Target, NFACT RNA-binding domain-containing protein: MKTEIFIFNNIEYIIYIGQNKNENWDIIDAAEKTDIWFHIENMVSCHVVLKNTNNVKLRDIPRQVIKRCAYLCKINSSMIVKSMPKCDVIYAPISEVVKTDIVGQVSVTNYKKVST

Starting antibody Fv, with heavy and light chains each numbered sequentially: VH: QVQLVQSGAEVKKPGSSVKVSCKASGGSFSGYAYGWVRQAPGQGLEWVGSVNPKKGTTNYARKFQGRVTITADKSSNIAYMELTSLRFEDTAVYYCAREIELPYYRPHGRSGHMILVWGQGTTVTVSS VL: QSALTQPPSASGSPGQSVTISCTGTYNDVDIMKLMSWYQQHAGKVPKLMIFEADTRRSGVPDRFSGSKSGNTASLTVSGLQAEDEADYYCSSYDFDLGEIVFGGGTKLTVL

Structure prediction before any mutation:
Amino acid sequence: MKTEIFIFNNIEYIIYIGQNKNENWDIIDAAEKTDIWFHIENMVSCHVVLKNTNNVKLRDIPRQVIKRCAYLCKINSSMIVKSMPKCDVIYAPISEVVKTDIVGQVSVTNYKKVST
Amino acid sequence: QVQLVQSGAEVKKPGSSVKVSCKASGGSFSGYAYGWVRQAPGQGLEWVGSVNPKKGTTNYARKFQGRVTITADKSSNIAYMELTSLRFEDTAVYYCAREIELPYYRPHGRSGHMILVWGQGTTVTVSS
Amino acid sequence: QSALTQPPSASGSPGQSVTISCTGTYNDVDIMKLMSWYQQHAGKVPKLMIFEADTRRSGVPDRFSGSKSGNTASLTVSGLQAEDEADYYCSSYDFDLGEIVFGGGTKLTVL
Repeated sequence: MKTEIFIFNNIEYIIYIGQNKNENWDIIDAAEKTDIWFHIENMVSCHVVLKNTNNVKLRDIPRQVIKRCAYLCKINSSMIVKSMPKCDVIYAPISEVVKTDIVGQVSVTNYKKVST
Repeated sequence: QVQLVQSGAEVKKPGSSVKVSCKASGGSFSGYAYGWVRQAPGQGLEWVGSVNPKKGTTNYARKFQGRVTITADKSSNIAYMELTSLRFEDTAVYYCAREIELPYYRPHGRSGHMILVWGQGTTVTVSS
Repeated sequence: QSALTQPPSASGSPGQSVTISCTGTYNDVDIMKLMSWYQQHAGKVPKLMIFEADTRRSGVPDRFSGSKSGNTASLTVSGLQAEDEADYYCSSYDFDLGEIVFGGGTKLTVL
């Protein structure tokens, strides 16, 4: 598991990066409902969680912070994903994320997308 | 940028108590733990304890258990540390600290913490 | 139980590399993985340099690096400069006690 501290507009954003199936669920289990989850669309991927410590709505999170989290999701995934010139990353509040029967796997039905 | 601004220096007699304040500004108060670290003259850093304002939980280092109370006021964004039954060896600089969680949940069943932001320090002198 | 042992002092000449060790009292991989390093200049507040063993805080020069092996974490300062003269503290989390713990500190002197 890795932590990034990203500074944008003098605000510190805490970002957790799961590096295996157990860690991917651990960062979700430690998250608050309003924290933001990130994953590569339709591929095996590390999970990334952005702490929403100011409890702001998803639309009010700065675009550069969303883009940073998507980038981290890509570069911390497999060599196949890292080598892609472009990939789509989905993101949603933790309240929209549901664990499946498979450790490290989740399902999300209500999400936004960003390309990185 | 988050700043932690602490109350001014205190001179206290043995057996008395001190209460140091720490105001968080330039960011969100909730979502973090607020801790205290002391440093006696010429000595190292020693963690005293912390409070999580959102969860309402406290954790005190064993050395200070029974003499320290750490609180937080969410409405004013102020954390407090009160140390009682003061001794000469309690003479130190007391730093307020903002702690972040490190969610290394397995196998311990709890997350770790680290200090990200430090206050300027409050000198407490215990003297007769 | 979670004593972190540092050498009390270290020294080097400008341009050299110096390594400061931080040794735990037992083999706990998580303690070493969560290691932080703080720099404290005389009369100043501590500053976070490295966290999670090897991650540099934003704005910390590349000449500061962290590593771990077994029950020992290390801070390496390469290309030593006069302003690197300070006290350096390792810090981690004791999961049994639920406490943040510090090493005793290392005074780094630039000769």

All structures and binding outcomes here were computed, not measured.

## Candidate 1

Once E to Y at heavy position 101, R to K at heavy 106 and F to Y at light 51 were introduced, the antibody became a weaker predicted binder. Heavy Y101 kept the backbone hydrogen bond to target Y16, and light Y51 added a bond to the backbone of target T3. However, heavy K106 moved the salt bridge from target D26 to D29, while heavy Y105 left target D26 and heavy S28 left target N54. The disturbance around D26 may have outweighed the gain.

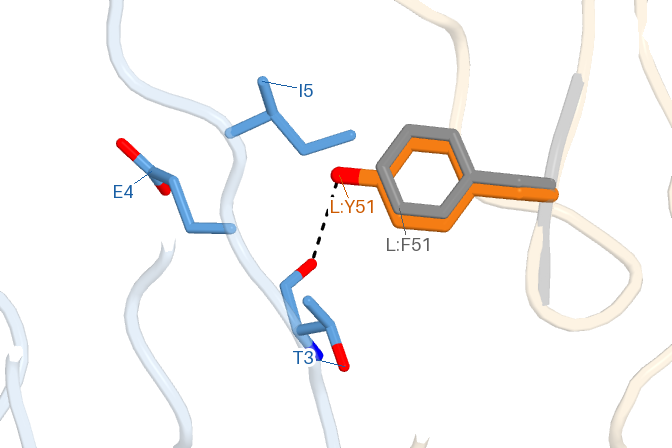
F to Y at light position 51 beside target T3, E4 and I5, with the old side chain gray, the new one orange and the target blue. The close-ups each come from a single predicted structure, whose polar contacts are dashed; only those that persist from model to model count as bonds in the text.

## Candidate 2

With S to G at heavy position 30 and G to A at heavy 112 in place, the antibody was predicted to match the current lead, still the starting design. Neither position engaged the target consistently, before or after.

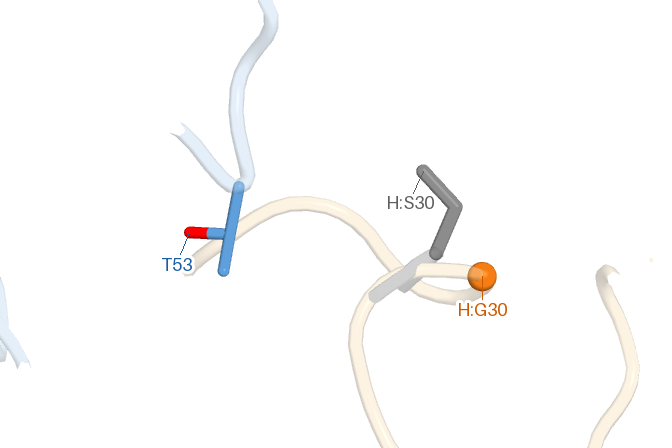
S to G at heavy position 30, with target T53.

## Candidate 3

Relative to the current lead, Y to N at heavy position 105 and F to Y at light 51 did not appreciably alter the modelled association. The smaller heavy N105 only grazed target D26, while light Y51 added hydrogen bonds to the backbone of target T3 and I5. Loss and gain may have cancelled, or both mattered little. Neither mutation was kept.

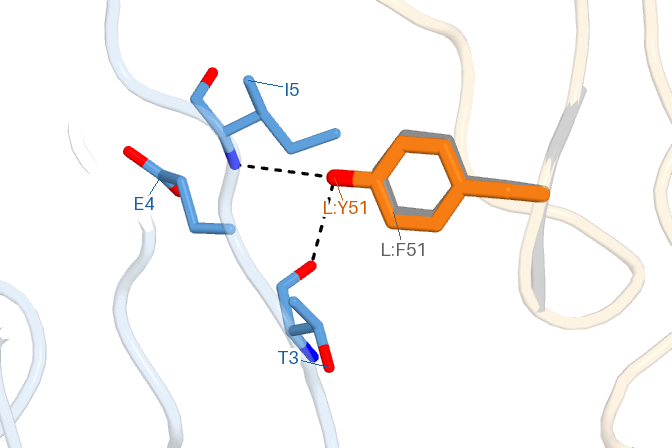
F to Y at light position 51, with target T3, E4 and I5.

## Candidate 4

Applied together, Y to F at heavy position 105 and L to A at heavy 116 were predicted to be detrimental to binding. Heavy F105 stayed against target D26 and reached A30, and heavy I100 picked up target I5. The likelier cost was heavy A116, too short to rest against target I5 and E12 as leucine had.

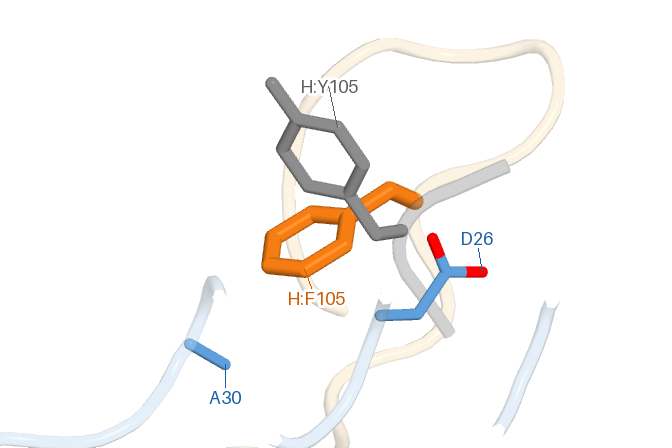
Y to F at heavy position 105, with target D26 and A30.

## Candidate 5

E to W at heavy position 101, E to Y at light 52 and T to Q at light 55 seemed to hurt predicted binding severely. The antibody could no longer be placed reliably, so its new contacts were unknown. Light E52 had hydrogen-bonded to both backbone and side chain of target T3, making its replacement a plausible cause. Heavy E101 had bonded through its backbone to target Y16, and light T55 had merely brushed target T3.

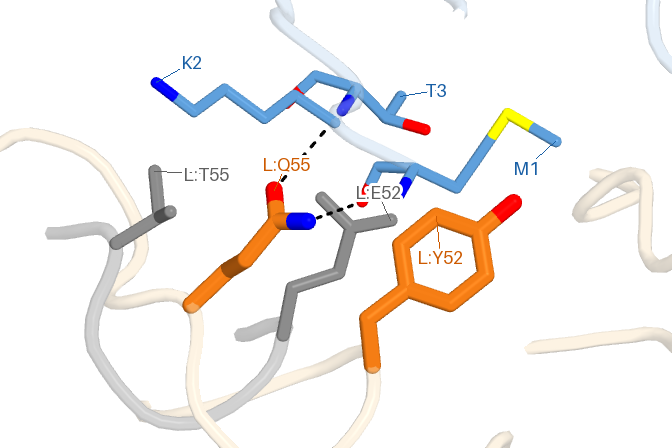
E to Y at light position 52 and T to Q at light 55, with target M1, K2 and T3.

## Candidate 6

Once Y to V at heavy position 104 and R to P at heavy 106 were introduced, computed binding became weaker. Valine gave up only a faint contact with target M1, but proline erased the packing and salt bridge with target D26, probably the greater loss. New contacts from heavy Q1 to target N10 and heavy Y105 to target M1 did not compensate.

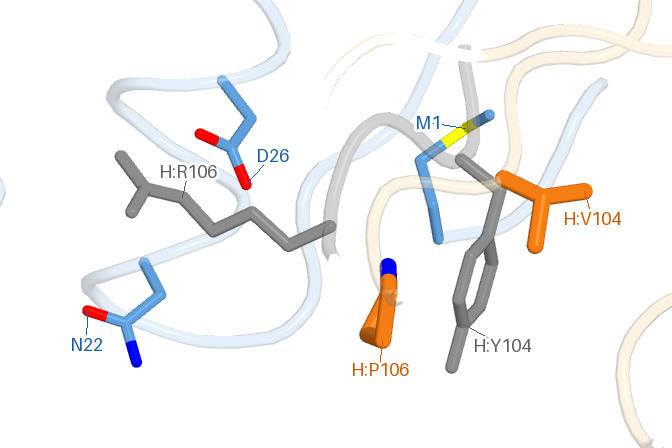
R to P at heavy position 106 and Y to V at heavy 104, with target M1, N22 and D26.

## Candidate 7

With P to Y at heavy position 103 and E to L at light 52 in place, the antibody was predicted to fall far short of the current lead. No dependable binding arrangement emerged. Heavy P103 had nestled against target M1 and Y16, where tyrosine may not have fitted, and leucine lacked the polar side chain that light E52 had offered target T3.

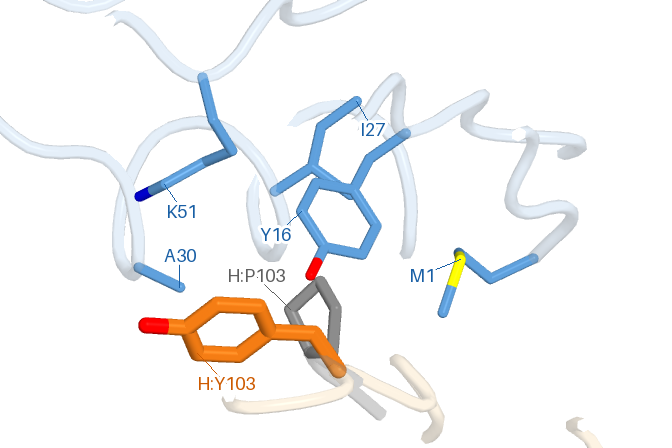
P to Y at heavy position 103, with target M1, Y16, I27, A30 and K51.

## Candidate 8

Relative to the current lead, Y to F at heavy position 32, K to R at heavy 55 and P to R at heavy 107 strengthened the predicted association. Direct contacts did not explain this: heavy F32 loosened against target T53, and neither new arginine held a lasting contact. Heavy R106 gained a backbone hydrogen bond to target D26 as heavy Y105 withdrew, so removing proline may have let the loop resettle. This candidate became the current lead.

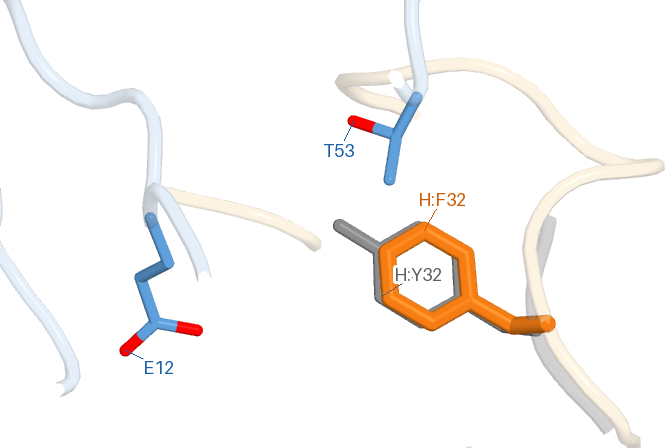
Y to F at heavy position 32, with target E12 and T53.

## Candidate 9

Applied to that lead, H to Y at heavy position 113, M to F at heavy 114, V to I at light 29 and D to N at light 96 were predicted to benefit binding. Only heavy F114 gained a target contact, laying its ring against hydrophobic I5. Elsewhere, heavy G31 hydrogen-bonded to target K51, and heavy K54 and R55 to the backbone of target A30, while heavy S28 lost its bond to target T53 and heavy P103 left target Y16. The gain may have reflected this wider shift, and all four mutations were carried forward.

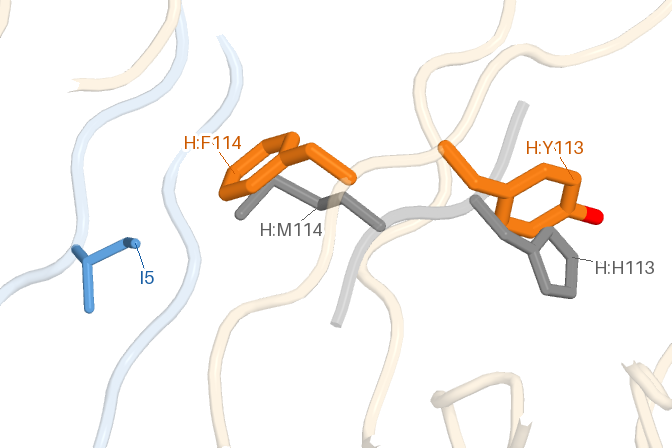
M to F at heavy position 114 and H to Y at heavy 113, with target I5.

## Candidate 10

L to H at heavy position 116 and R to Y at light 57 seemed to help modelled binding. Previously, heavy L116 had covered target I5 and light R57 had formed a salt bridge with target E12. Now both new residues hydrogen-bonded to E12, and the tyrosine ring took over against I5, apparently suiting this partly acidic, partly hydrophobic patch. Heavy R106 lost a hydrogen bond to target N22. Both mutations joined the current lead.

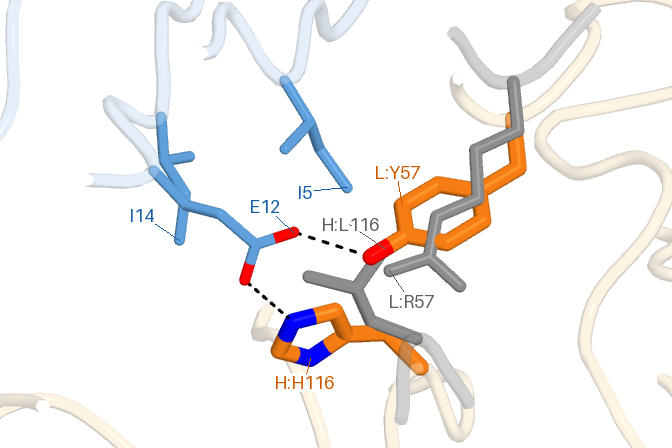
L to H at heavy position 116 and R to Y at light 57, with target I5, E12 and I14.

## Candidate 11

Once F to S at heavy position 32, Y to S at heavy 104, T to V at light 55 and S to T at light 58 were introduced, the antibody became a much weaker predicted binder. In the current lead, heavy F32 lay against target I14 and T53, and heavy Y104 held target M1 by packing and a hydrogen bond. The serines lost these contacts, while heavy R106 slipped from target D26 and heavy P103 from target A30. Contacts at the light positions changed little, so the missing rings were the likelier cause, despite new polar contacts with target E32 and T3.

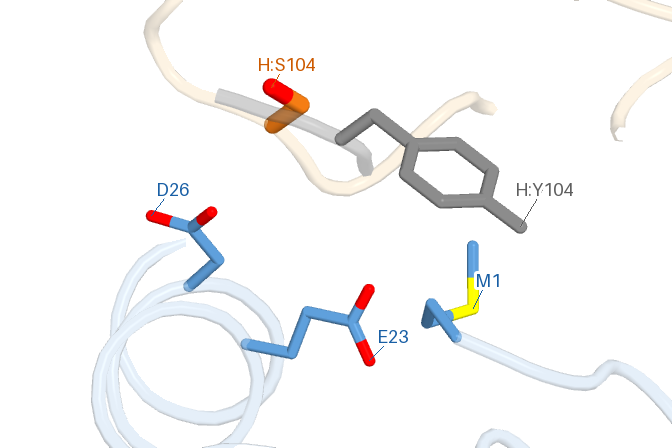
Y to S at heavy position 104, with target M1, E23 and D26.

## Candidate 12

With S to T at heavy position 30 and S to D at light 58 in place, computed binding appeared to match the current lead. Heavy T30 shed only a marginal contact with target T53, and light D58 met target I7 as serine had. Neither was retained.

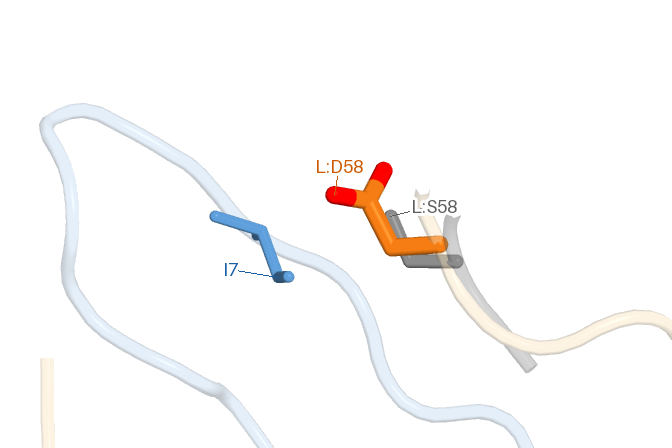
S to D at light position 58, with target I7.

## Candidate 13

Relative to the current lead, S to Y at heavy position 30, P to R at heavy 103 and F to W at heavy 114 greatly weakened the predicted association. Heavy P103 had sat among target M1, Y16, I27 and A30, whereas arginine kept only A30, suggesting that a long, charged side chain fitted this largely nonpolar site poorly. Heavy R55 also lost its bond to target A30. Heavy Y30 only skimmed target E32, and fuller contact between heavy W114 and target T3 and I5 did not rescue the candidate.

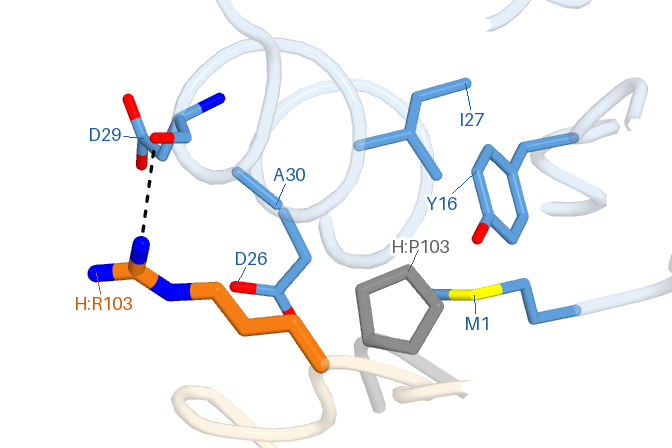
P to R at heavy position 103, with target M1, Y16, I27 and A30.

## Candidate 14

Applied to the current lead, R to K at heavy position 55 and R to S at heavy 107 were predicted to be detrimental to binding. Heavy K55 lost the hydrogen bond to the backbone of target A30. Heavy R107 had by now settled against target N22 and D26, with a salt bridge and a backbone hydrogen bond to D26, which serine hardly reached. Either loss could have been responsible.

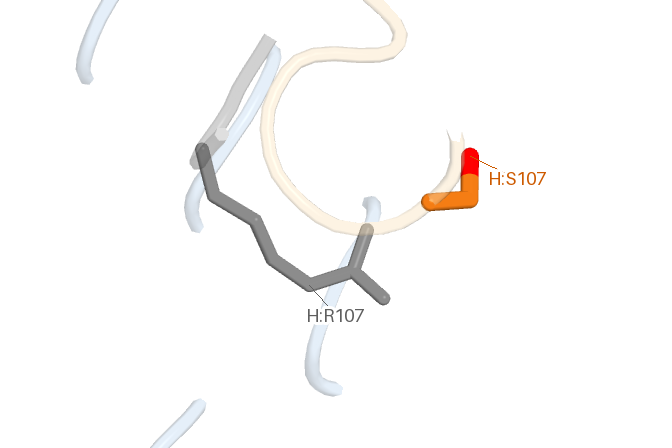
R to S at heavy position 107, with the old antibody overlaid on the new pose and no target residue near enough to draw.

## The final design and the target's preferences

Candidate 10 was the best overall, combining the mutations of candidates 8, 9 and 10. It was predicted to bind far better than the starting design, with a confidently modelled interface.

Final sequence: VH: QVQLVQSGAEVKKPGSSVKVSCKASGGSFSGFAYGWVRQAPGQGLEWVGSVNPKRGTTNYARKFQGRVTITADKSSNIAYMELTSLRFEDTAVYYCAREIELPYYRRHGRSGYFIHVWGQGTTVTVSS VL: QSALTQPPSASGSPGQSVTISCTGTYNDIDIMKLMSWYQQHAGKVPKLMIFEADTRYSGVPDRFSGSKSGNTASLTVSGLQAEDEADYYCSSYDFNLGEIVFGGGTKLTVL

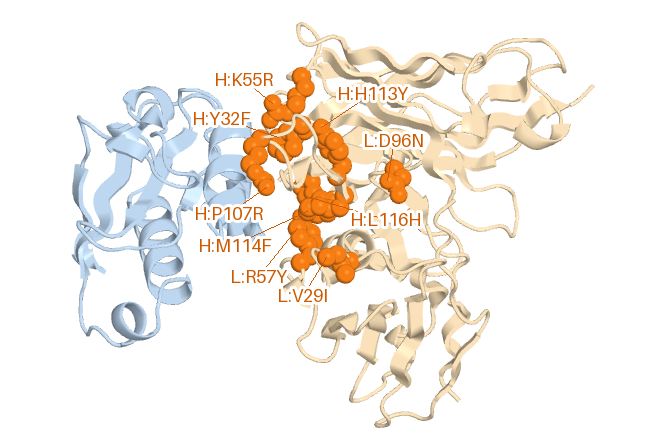
The final complex, with the target pale blue, the antibody pale orange and side chains changed from the start as orange spheres.

No mutation was tried alone, so preferences at single positions remained inferences. Along the target helix, the predictions favored a compact proline at heavy 103 against I27 and A30, arginines at heavy 106 and 107 beside acidic D26, and an arginine at heavy 55 reaching the backbone of target A30. Aromatic rings were favored at heavy 32, against target I14 and T53, and at heavy 104, against target M1.

Along the target strands, the predictions favored light E52 hydrogen-bonding to target T3, with an aromatic residue at light 51 covering T3 and I5. Heavy H116 and light Y57 together supplied hydrogen bonds for target E12 while keeping I5 covered. Salt bridges from heavy R98 to target E12 and heavy K54 to target E32 also featured, though neither position was varied.

The predictions argued against bulky replacements at heavy 103 and against replacing light E52, as every candidate doing either fared far worse. They also disfavored removing the interface arginines at heavy 55, 106 and 107, or shrinking heavy 32, 104 or 116. Small substitutions at heavy 30, heavy 112 and light 58 appeared tolerable but brought no predicted gain.